Antibody variants against the copper chaperone CopZ

The target is CopZ, a small protein that carries copper ions inside bacteria. Its sequence is: MTKQKIKIDGMSCGHCVGKIEKAVNELEGVEKIKVKLKEAEAKIKFDETKIPLDKVMEVITELGYEASSI

The binder is an antibody Fv, which starts as: VH: EVQLVESGGGLVKPGGSLRLSCAASGFDFSRNAMHWVRQTPEKRLEWVATIVSGIGNTYFPDSVKGRFTISRDNAKNSLYLQMNSLRAEDTAVYYCARNGYDEEKGSYLDMDVWGQGTTVTVSS VL: DIVMTQTPLSLSVTPGQPASISCKSSQRLKVPDIEPDVNWYLQKPGQSPQLLIYYISNRVSGVPDRFSGSGSGTDFTLKISRVEAEDVGVYYCMQLMGSQYTFGGGTKVEIK

Computed backbone of the complex, before any changes:
């Protein structure tokens, strides 16, 4: 299990957190994500042997946000 | 009572500049994302700027990016829009708007309160 | 860029009759089971826009239950089950995608 913090840019609404958490938590290999709206960040716990971080960030990008590793 | 009051509109020539202000009252201004939205003479609504709370990131559509700047002064409960290199198509009523929060549903509300608007006319 | 196409451009409605307004987005989210943020606003004559519906179907506190929102993907609808005189004005849909807000062109609702 790997813990990683990422930056998420473009979160201007309250539903952003719920959409990101729902989409990411349903990915195989992700244990949990916690999005922090005011910090524009998220913490992800995931199994790197099942899913690369780049795939998690791709899902966030498909929702319309910008994700990058910290 | 939540209120937003815009000011600073006027007549300006193409290529000119204006600075709009929005005075906020009745809520904790520092916790809310704020927006500028304009309404054209054809009654179309166009979003022009957002500034979030917290770290204060700003966002713009391509049509105004590089010409408009949004800022806030949380100590004065004030929102600003600096408009440079104005064009005829920037002629509109400019509203400020806030994102609110619905306590009962635990949900944020995009642009739940709007001001009365201030008119900007860009004309030769 | 997203375009929100709103139809019809205007409605003339007999009081007490239903009204329906359609809004279509040029893009859909490509994430399963996630719907876009779509809101509905009413601008009454001489007033600023007011939020009626947020996130497709949620009524703001104080909005009468004759207003309902629905939709998915790219197709969204506002319905008024029985139009009243106070419902006159211009209705706008709005979609938020990432940091970008896009309004529909508006639908004018009048009483005939």
């Amino acid at each position: 299990m790997t813990k990683q913090k990422i930056k998420i840019d473009g979160m201007s609404c309250g539903h952003c957190v719920g959409k990101i958490e729902k989409a990411v938590n349903e990915l195989e290999g992700v244990e949990k994500i916690k999005v922090k709206l005011k910090e524009a960040e998220a913490k992800i716990k995931f199994d790197e042997t099942k899913i690369p971080l780049d795939k998690v960030m791709e899902v966030i990008t498909e929702l319309g946000y910008e994700a990058s590793s910290i | 009572e939540v209120q937003l009051v815009e000011s600073g509109g006027g007549l300006v020539k193409p290529g000119g500049s204006l600075r709009l202000s929005c005075a906020a009252s009745g809520f904790d201004f520092s916790r809310n994302a704020m927006h500028w939205v304009r309404q054209t003479p054809e009654k179309r609504l166009e979003w022009v700027a957002t500034i979030v709370s917290g770290i204060g990131n700003t966002y713009f559509p391509d049509s105004v990016k590089g010409r408009f700047t949004i800022s806030r002064d949380n100590a004065k409960n004030s929102l600003y829009l600096q408009m440079n290199s104005l064009r005829a198509e920037d002629t509109a009523v400019y509203y400020c708007a806030r994102n609110g929060y619905d306590e009962e549903k635990g949900s944020y509300l995009d642009m739940d309160v709007w001001g009365q608007g201030t008119t900007v006319t860009v004309s030769s | 860029d997203i375009v929100m196409t709103q139809t019809p451009l205007s409605l003339s409605v007999t009081p007490g009759q239903p009204a329906s307004i359609s809004c279509k987005s040029s893009q859909r989210l490509k994430v399963p089971d996630i719907e876009p943020d779509v809101n509905w606003y009413l601008q009454k004559p001489g007033q600023s826009p007011q939020l009626l519906i947020y996130y497709i179907s949620n009524r703001v506190s104080g909005v009468p239950d004759r207003f309902s929102g629905s939709g998915s993907g790219t197709d969204f609808t506002l319905k008024i089950s029985r139009v009243e005189a106070e419902d006159v004005g211009v209705y706008y849909c709005m979609q938020l995608m990432g940091s970008q807000y896009t309004f529909g062109g508006g639908t004018k609702v009048e009483i005939k």

The site centres on the CopZ stretch from Asp9 to His15, where a loop runs into a helix, and extends to helical residues such as Lys19, Lys38 and Leu63. Binder residues always carry VH or VL, and all others belong to CopZ. Numbering is sequential along each chain. Every structure and binding effect here is computed rather than measured.

1. How does VL I34Y rate as a change to binding, given that this CDR-L1 isoleucine rests against Lys19, Lys22, Ala23 and Leu63? Harmful, the prediction says. The mutant cannot be placed reliably on CopZ, so its contacts are unknown. A tyrosine ring may be too bulky for this spot between helices.

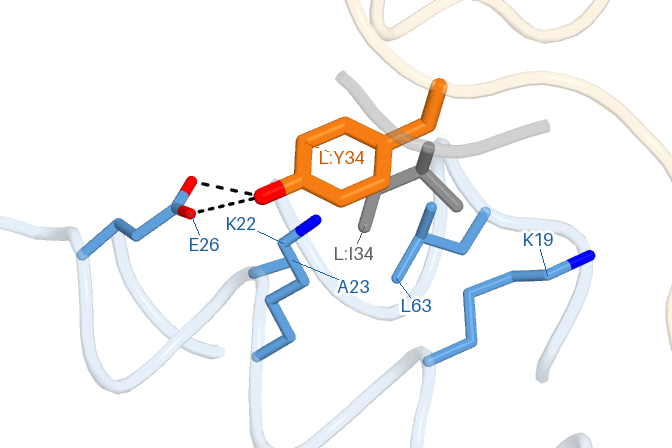
VL I34Y beside Lys19, Lys22, Ala23, Glu26 and Leu63, with the old side chain gray, the new one orange and target residues blue. Here and below, any dashes link polar atoms that lie close in one sampled model; some don't hold up in repeat predictions, and the text doesn't count them.

2. What's the verdict on VL G98Q, at a CDR-L3 glycine that grazes Gly10, Ser12, Leu63, Gly64 and Tyr65? Unfavourable, with weaker binding predicted. No dependable bound structure emerges, but there may be little room for a side chain so near the target's loops.

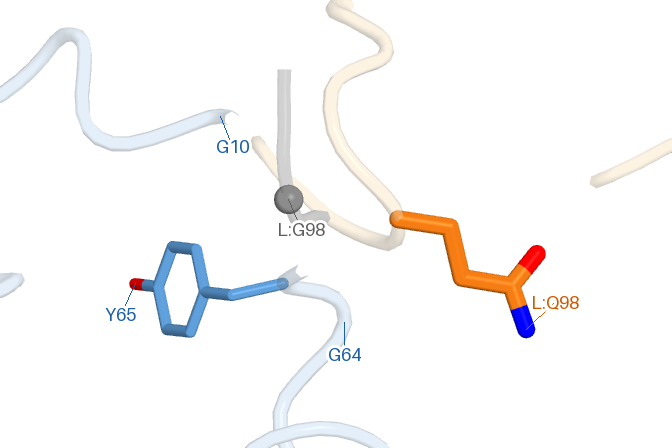
VL G98Q, laid onto the earlier design's pose, with Gly10, Gly64 and Tyr65.

3. Could VH Y108D, replacing a CDR-H3 tyrosine that lies against Gly14, weaken the interaction? Unlikely; it is predicted to strengthen it, and this mutant becomes the working design. The aspartate touches Cys13 and hydrogen-bonds to the backbone of Gly14 and His15. A helix's first turn exposes backbone NH groups, which plausibly suit a small, negative side chain. Elsewhere, VL Met97 replaces VL Leu29 against Leu63, VL Asp37 settles against Lys19, and VL Tyr54 leaves His15.

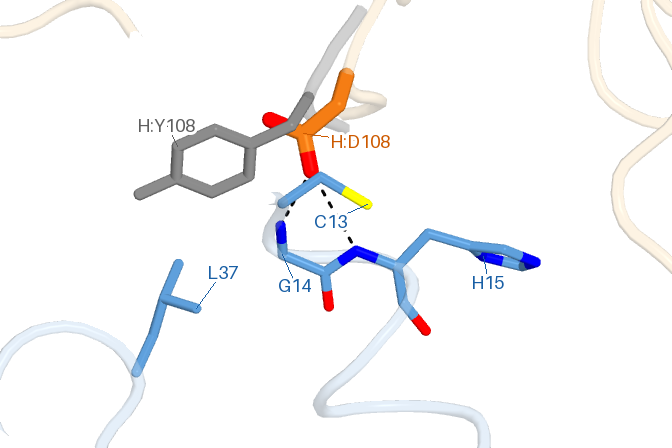
VH Y108D with Cys13, Gly14, His15 and Leu37.

4. Is VL I34P worth making, where the isoleucine meets Lys19, Lys22, Ala23 and Leu63? Probably not; binding is predicted to fall sharply. The mutant's placement is uncertain. Proline may bend the loop and cover less of the patch, and the tyrosine result also suggests that isoleucine's shape matters.

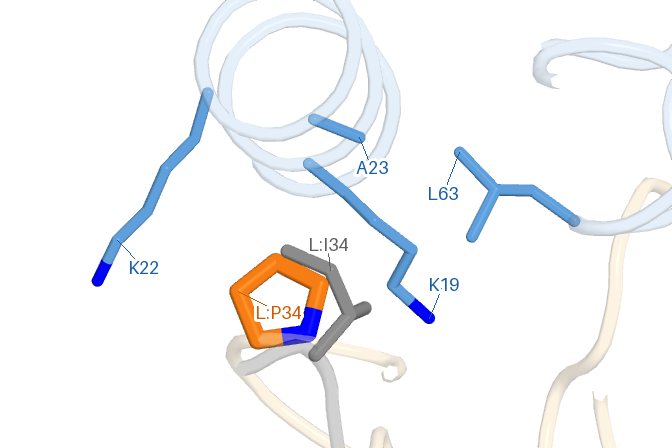
VL I34P with Lys19, Lys22, Ala23 and Leu63.

5. How does VH A33T rate, at a CDR-H1 alanine that only brushes Ser12? Beneficial, by prediction, so the swap joins the working design. Threonine hydrogen-bonds to the Ser12 backbone, probably turning a loose contact into a specific one with little added bulk.

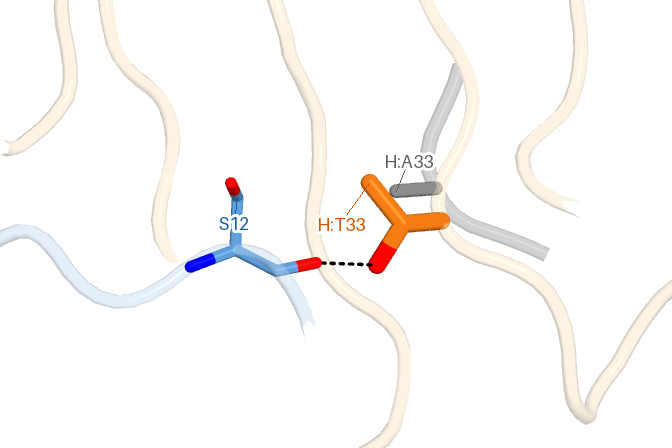
VH A33T with Ser12.

6. What's the verdict on VL G98L, where the glycine now skims Gly10, Leu63, Gly64 and Tyr65? Unfavourable, with much weaker binding expected. Leucine presses on Gly64, and among other shifts, the hydrogen bonds from VH Thr33 to Ser12 and VH Asp108 to His15 disappear. As with glutamine, added bulk may push the binder out of position.

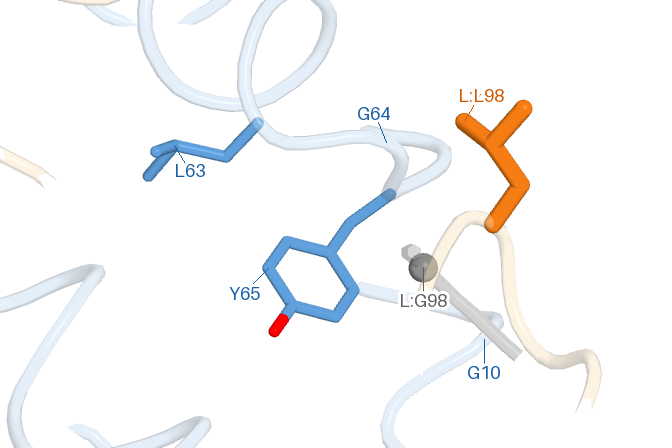
VL G98L with Gly10, Leu63, Gly64 and Tyr65.

7. Could VH S107D, at a CDR-H3 serine with no lasting target contact, weaken the interaction? Unlikely; predicted binding stays similar. The aspartate finds no steady partner either, which probably explains the result, and the working design keeps serine.

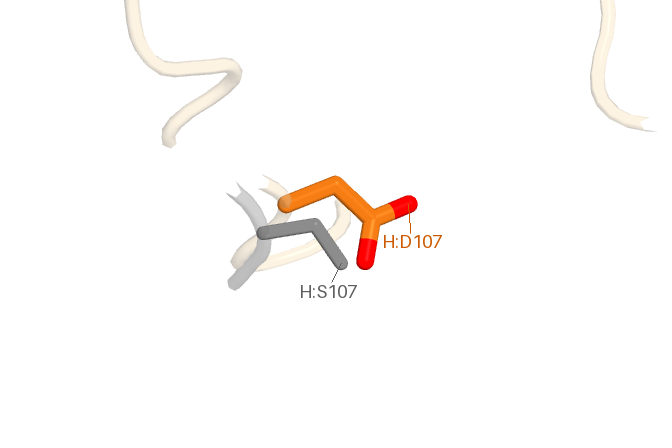
VH S107D, with no target residue near enough to draw.

8. Is it worth pairing VL G98Q with VL S99T, where the glycine skims Gly10, Leu63, Gly64 and Tyr65 and the serine sits against Gly10? Probably not; a large drop in binding is predicted. No trustworthy pose is found. Glutamine was already unfavourable alone in an earlier background, but threonine's share is unknown.

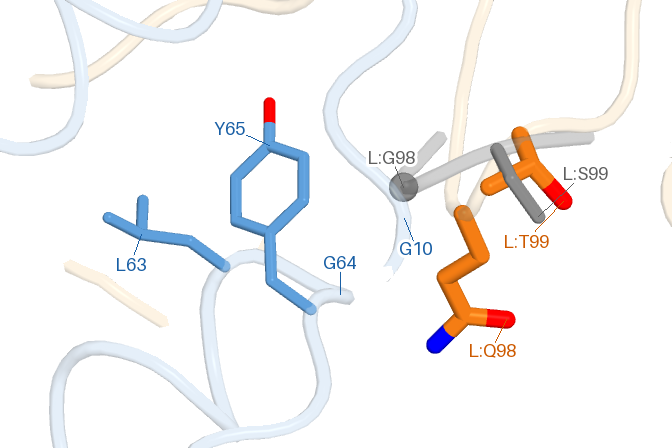
VL G98Q and VL S99T with Gly10, Leu63, Gly64 and Tyr65.

9. How do VH D108N and VL Y101H rate together, when the aspartate touches Cys13 and bonds to the Gly14 and His15 backbone, and the CDR-L3 tyrosine hydrogen-bonds to Ser12? Very harmful, by prediction. Asparagine touches Gly14 and bonds to His15 through its own backbone, while histidine hardly reaches Ser12. VH Asn99 also takes over the Ser12 backbone bond from VH Thr33. A disturbed polar network is the likely cause, though neither swap can be blamed alone.

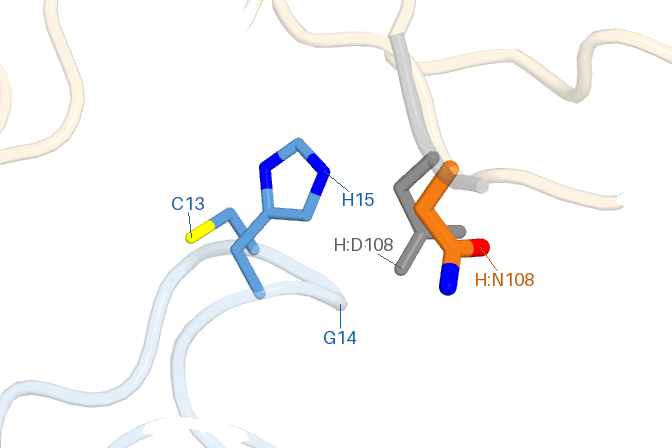
VH D108N with Cys13, Gly14 and His15.

10. What's the verdict on VH R31E, at a CDR-H1 arginine that began near Lys38 but now has no steady contact? Neutral; predicted binding is about the same, and arginine stays. Glutamate forms a salt bridge with Lys38, while VH Ile55 loses touch with Glu39. These may cancel, or the bridge may be too exposed to water to add much.

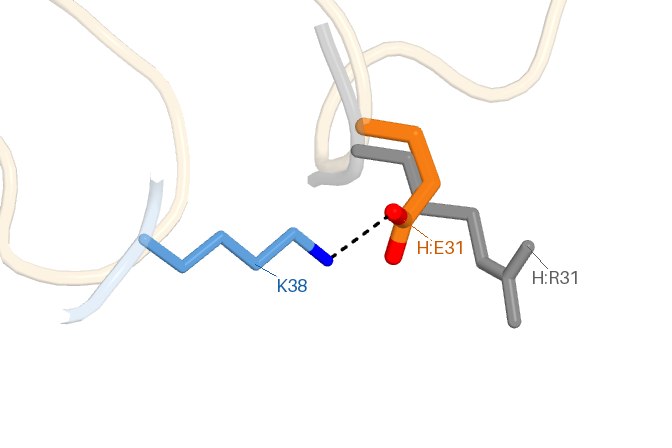
VH R31E with Lys38.

11. Could VH S53G with VH N99D weaken the interaction, when the CDR-H2 serine only brushes Lys38 and the CDR-H3 asparagine grazes Ser12 and Cys13? Yes, it is predicted to weaken it greatly. The new residues make the same faint contacts, so contacts do not explain the result, and the two effects cannot be separated.

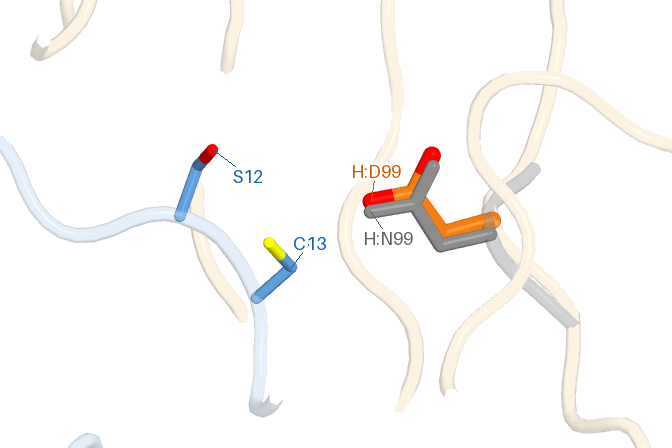
VH N99D with Ser12 and Cys13.

12. Is VH S53P with VH S107D worth making, when the first serine brushes Lys38 and the second has no steady partner? Probably, yes; a large gain in binding is predicted, and both enter the working design. Proline nestles against Lys38, while the aspartate just reaches His15. VH Val52 gains contact with Leu37 and VL Leu29 with Leu63, although VH Ile55 no longer leans on Lys38 and VH Asp108 loses its Cys13 contact and Gly14 bond. Since VH S107D alone was neutral, proline probably drives the gain, perhaps by stiffening its loop, though the swaps may cooperate.

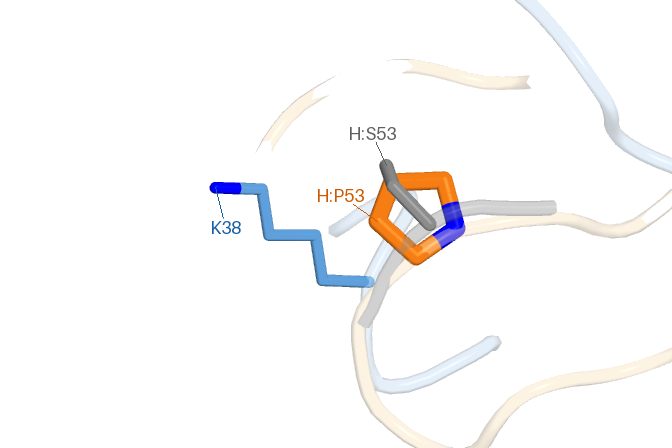
VH S53P with Lys38.

13. How does VH T33V rate, given that the threonine touches Ser12 and hydrogen-bonds to its backbone? Harmful, according to the prediction. Valine scarcely meets Ser12, and VH Pro53 slips off Lys38. Valine is about threonine's size but has no hydroxyl, which points to the hydrogen bond as what matters.

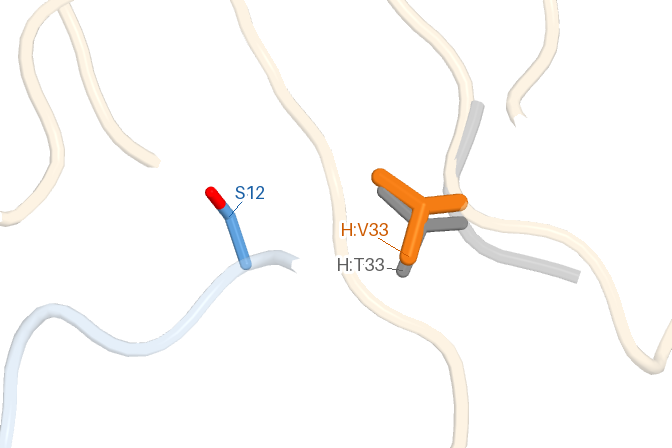
VH T33V with Ser12.

14. What's the verdict on VH N99V, now that the asparagine hydrogen-bonds to the Ser12 backbone? Unfavourable, with weaker binding computed. Valine merely grazes Cys13. VH Asp108 regains its Cys13 contact and its bonds to the Gly14 and His15 backbone, apparently not enough to offset the missing amide.

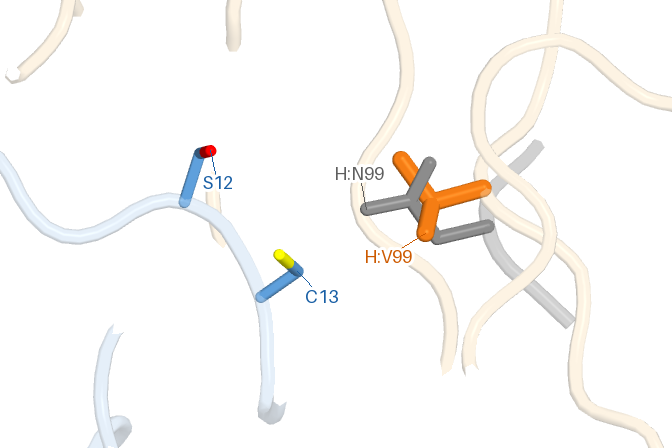
VH N99V with Ser12 and Cys13.

15. Could VH Y59T weaken the interaction, where the CDR-H2 tyrosine lies over Asp9 and Gly10 and hydrogen-bonds to both? Yes, weaker binding is predicted. Threonine keeps only a faint contact with Gly10, probably because it is too short to put its hydroxyl where tyrosine's was. VH Asp108 again recovers its contacts, while VL Ile34 loses Ala23.

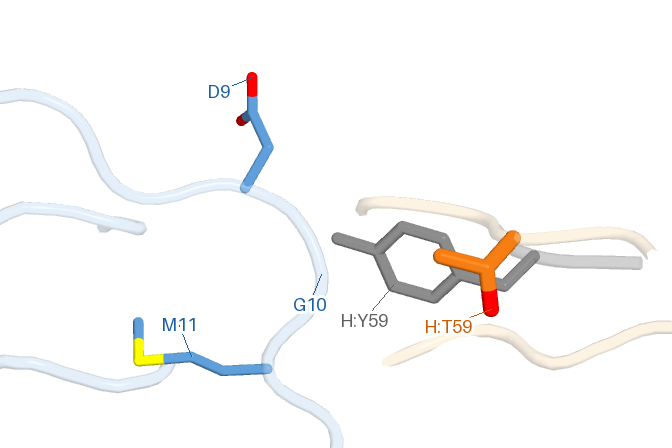
VH Y59T with Asp9, Gly10 and Met11.

16. Is VH G54N with VL K30E worth making, when the CDR-H2 glycine skims Lys38 and the CDR-L1 lysine skims Glu62? Probably not; binding is predicted to fall steeply. Without a reliable pose, the cause is unclear. The loop may need glycine's flexibility, or Glu62 may repel the new glutamate.

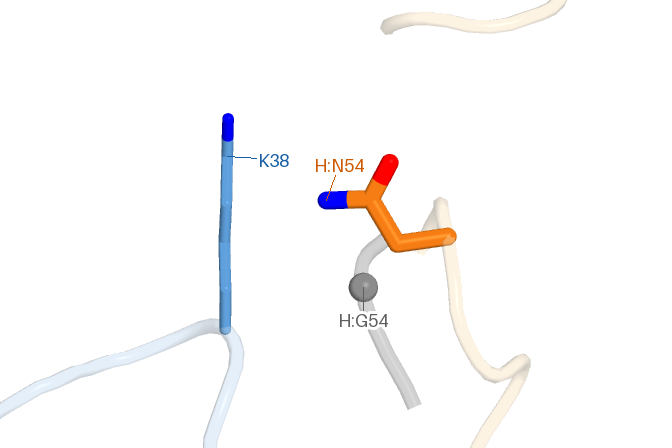
VH G54N with Lys38.

The best design overall is mutant 12, which carries VH A33T, S53P, S107D and Y108D with VL unchanged. Its interface is modelled with confidence, and it is predicted to bind far better than the start. Its sequence is: VH: EVQLVESGGGLVKPGGSLRLSCAASGFDFSRNTMHWVRQTPEKRLEWVATIVPGIGNTYFPDSVKGRFTISRDNAKNSLYLQMNSLRAEDTAVYYCARNGYDEEKGDDLDMDVWGQGTTVTVSS VL: DIVMTQTPLSLSVTPGQPASISCKSSQRLKVPDIEPDVNWYLQKPGQSPQLLIYYISNRVSGVPDRFSGSGSGTDFTLKISRVEAEDVGVYYCMQLMGSQYTFGGGTKVEIK

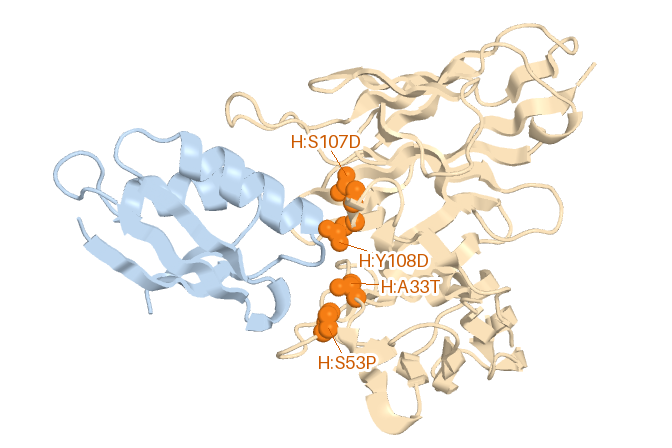
The whole final complex, with CopZ pale blue, the binder pale orange and side chains that differ from the start as orange spheres.

What, then, does CopZ want from a binder? The predictions favour compact polar side chains facing the backbone from Ser12 to His15, namely VH Thr33, VH Asn99 and VH Asp108. Around them, they favour the long aromatic reach of VH Tyr59 over Asp9 and Gly10, the branched hydrophobic VL Ile34 between the helices, and probably the rigid VH Pro53 against Lys38. They argue against adding bulk at VL Gly98, putting tyrosine or proline in place of VL Ile34, or trading Ser12's hydrogen-bond partners for valine. A negative charge added alone at the rim, at VH position 31 or 107, brings no predicted gain.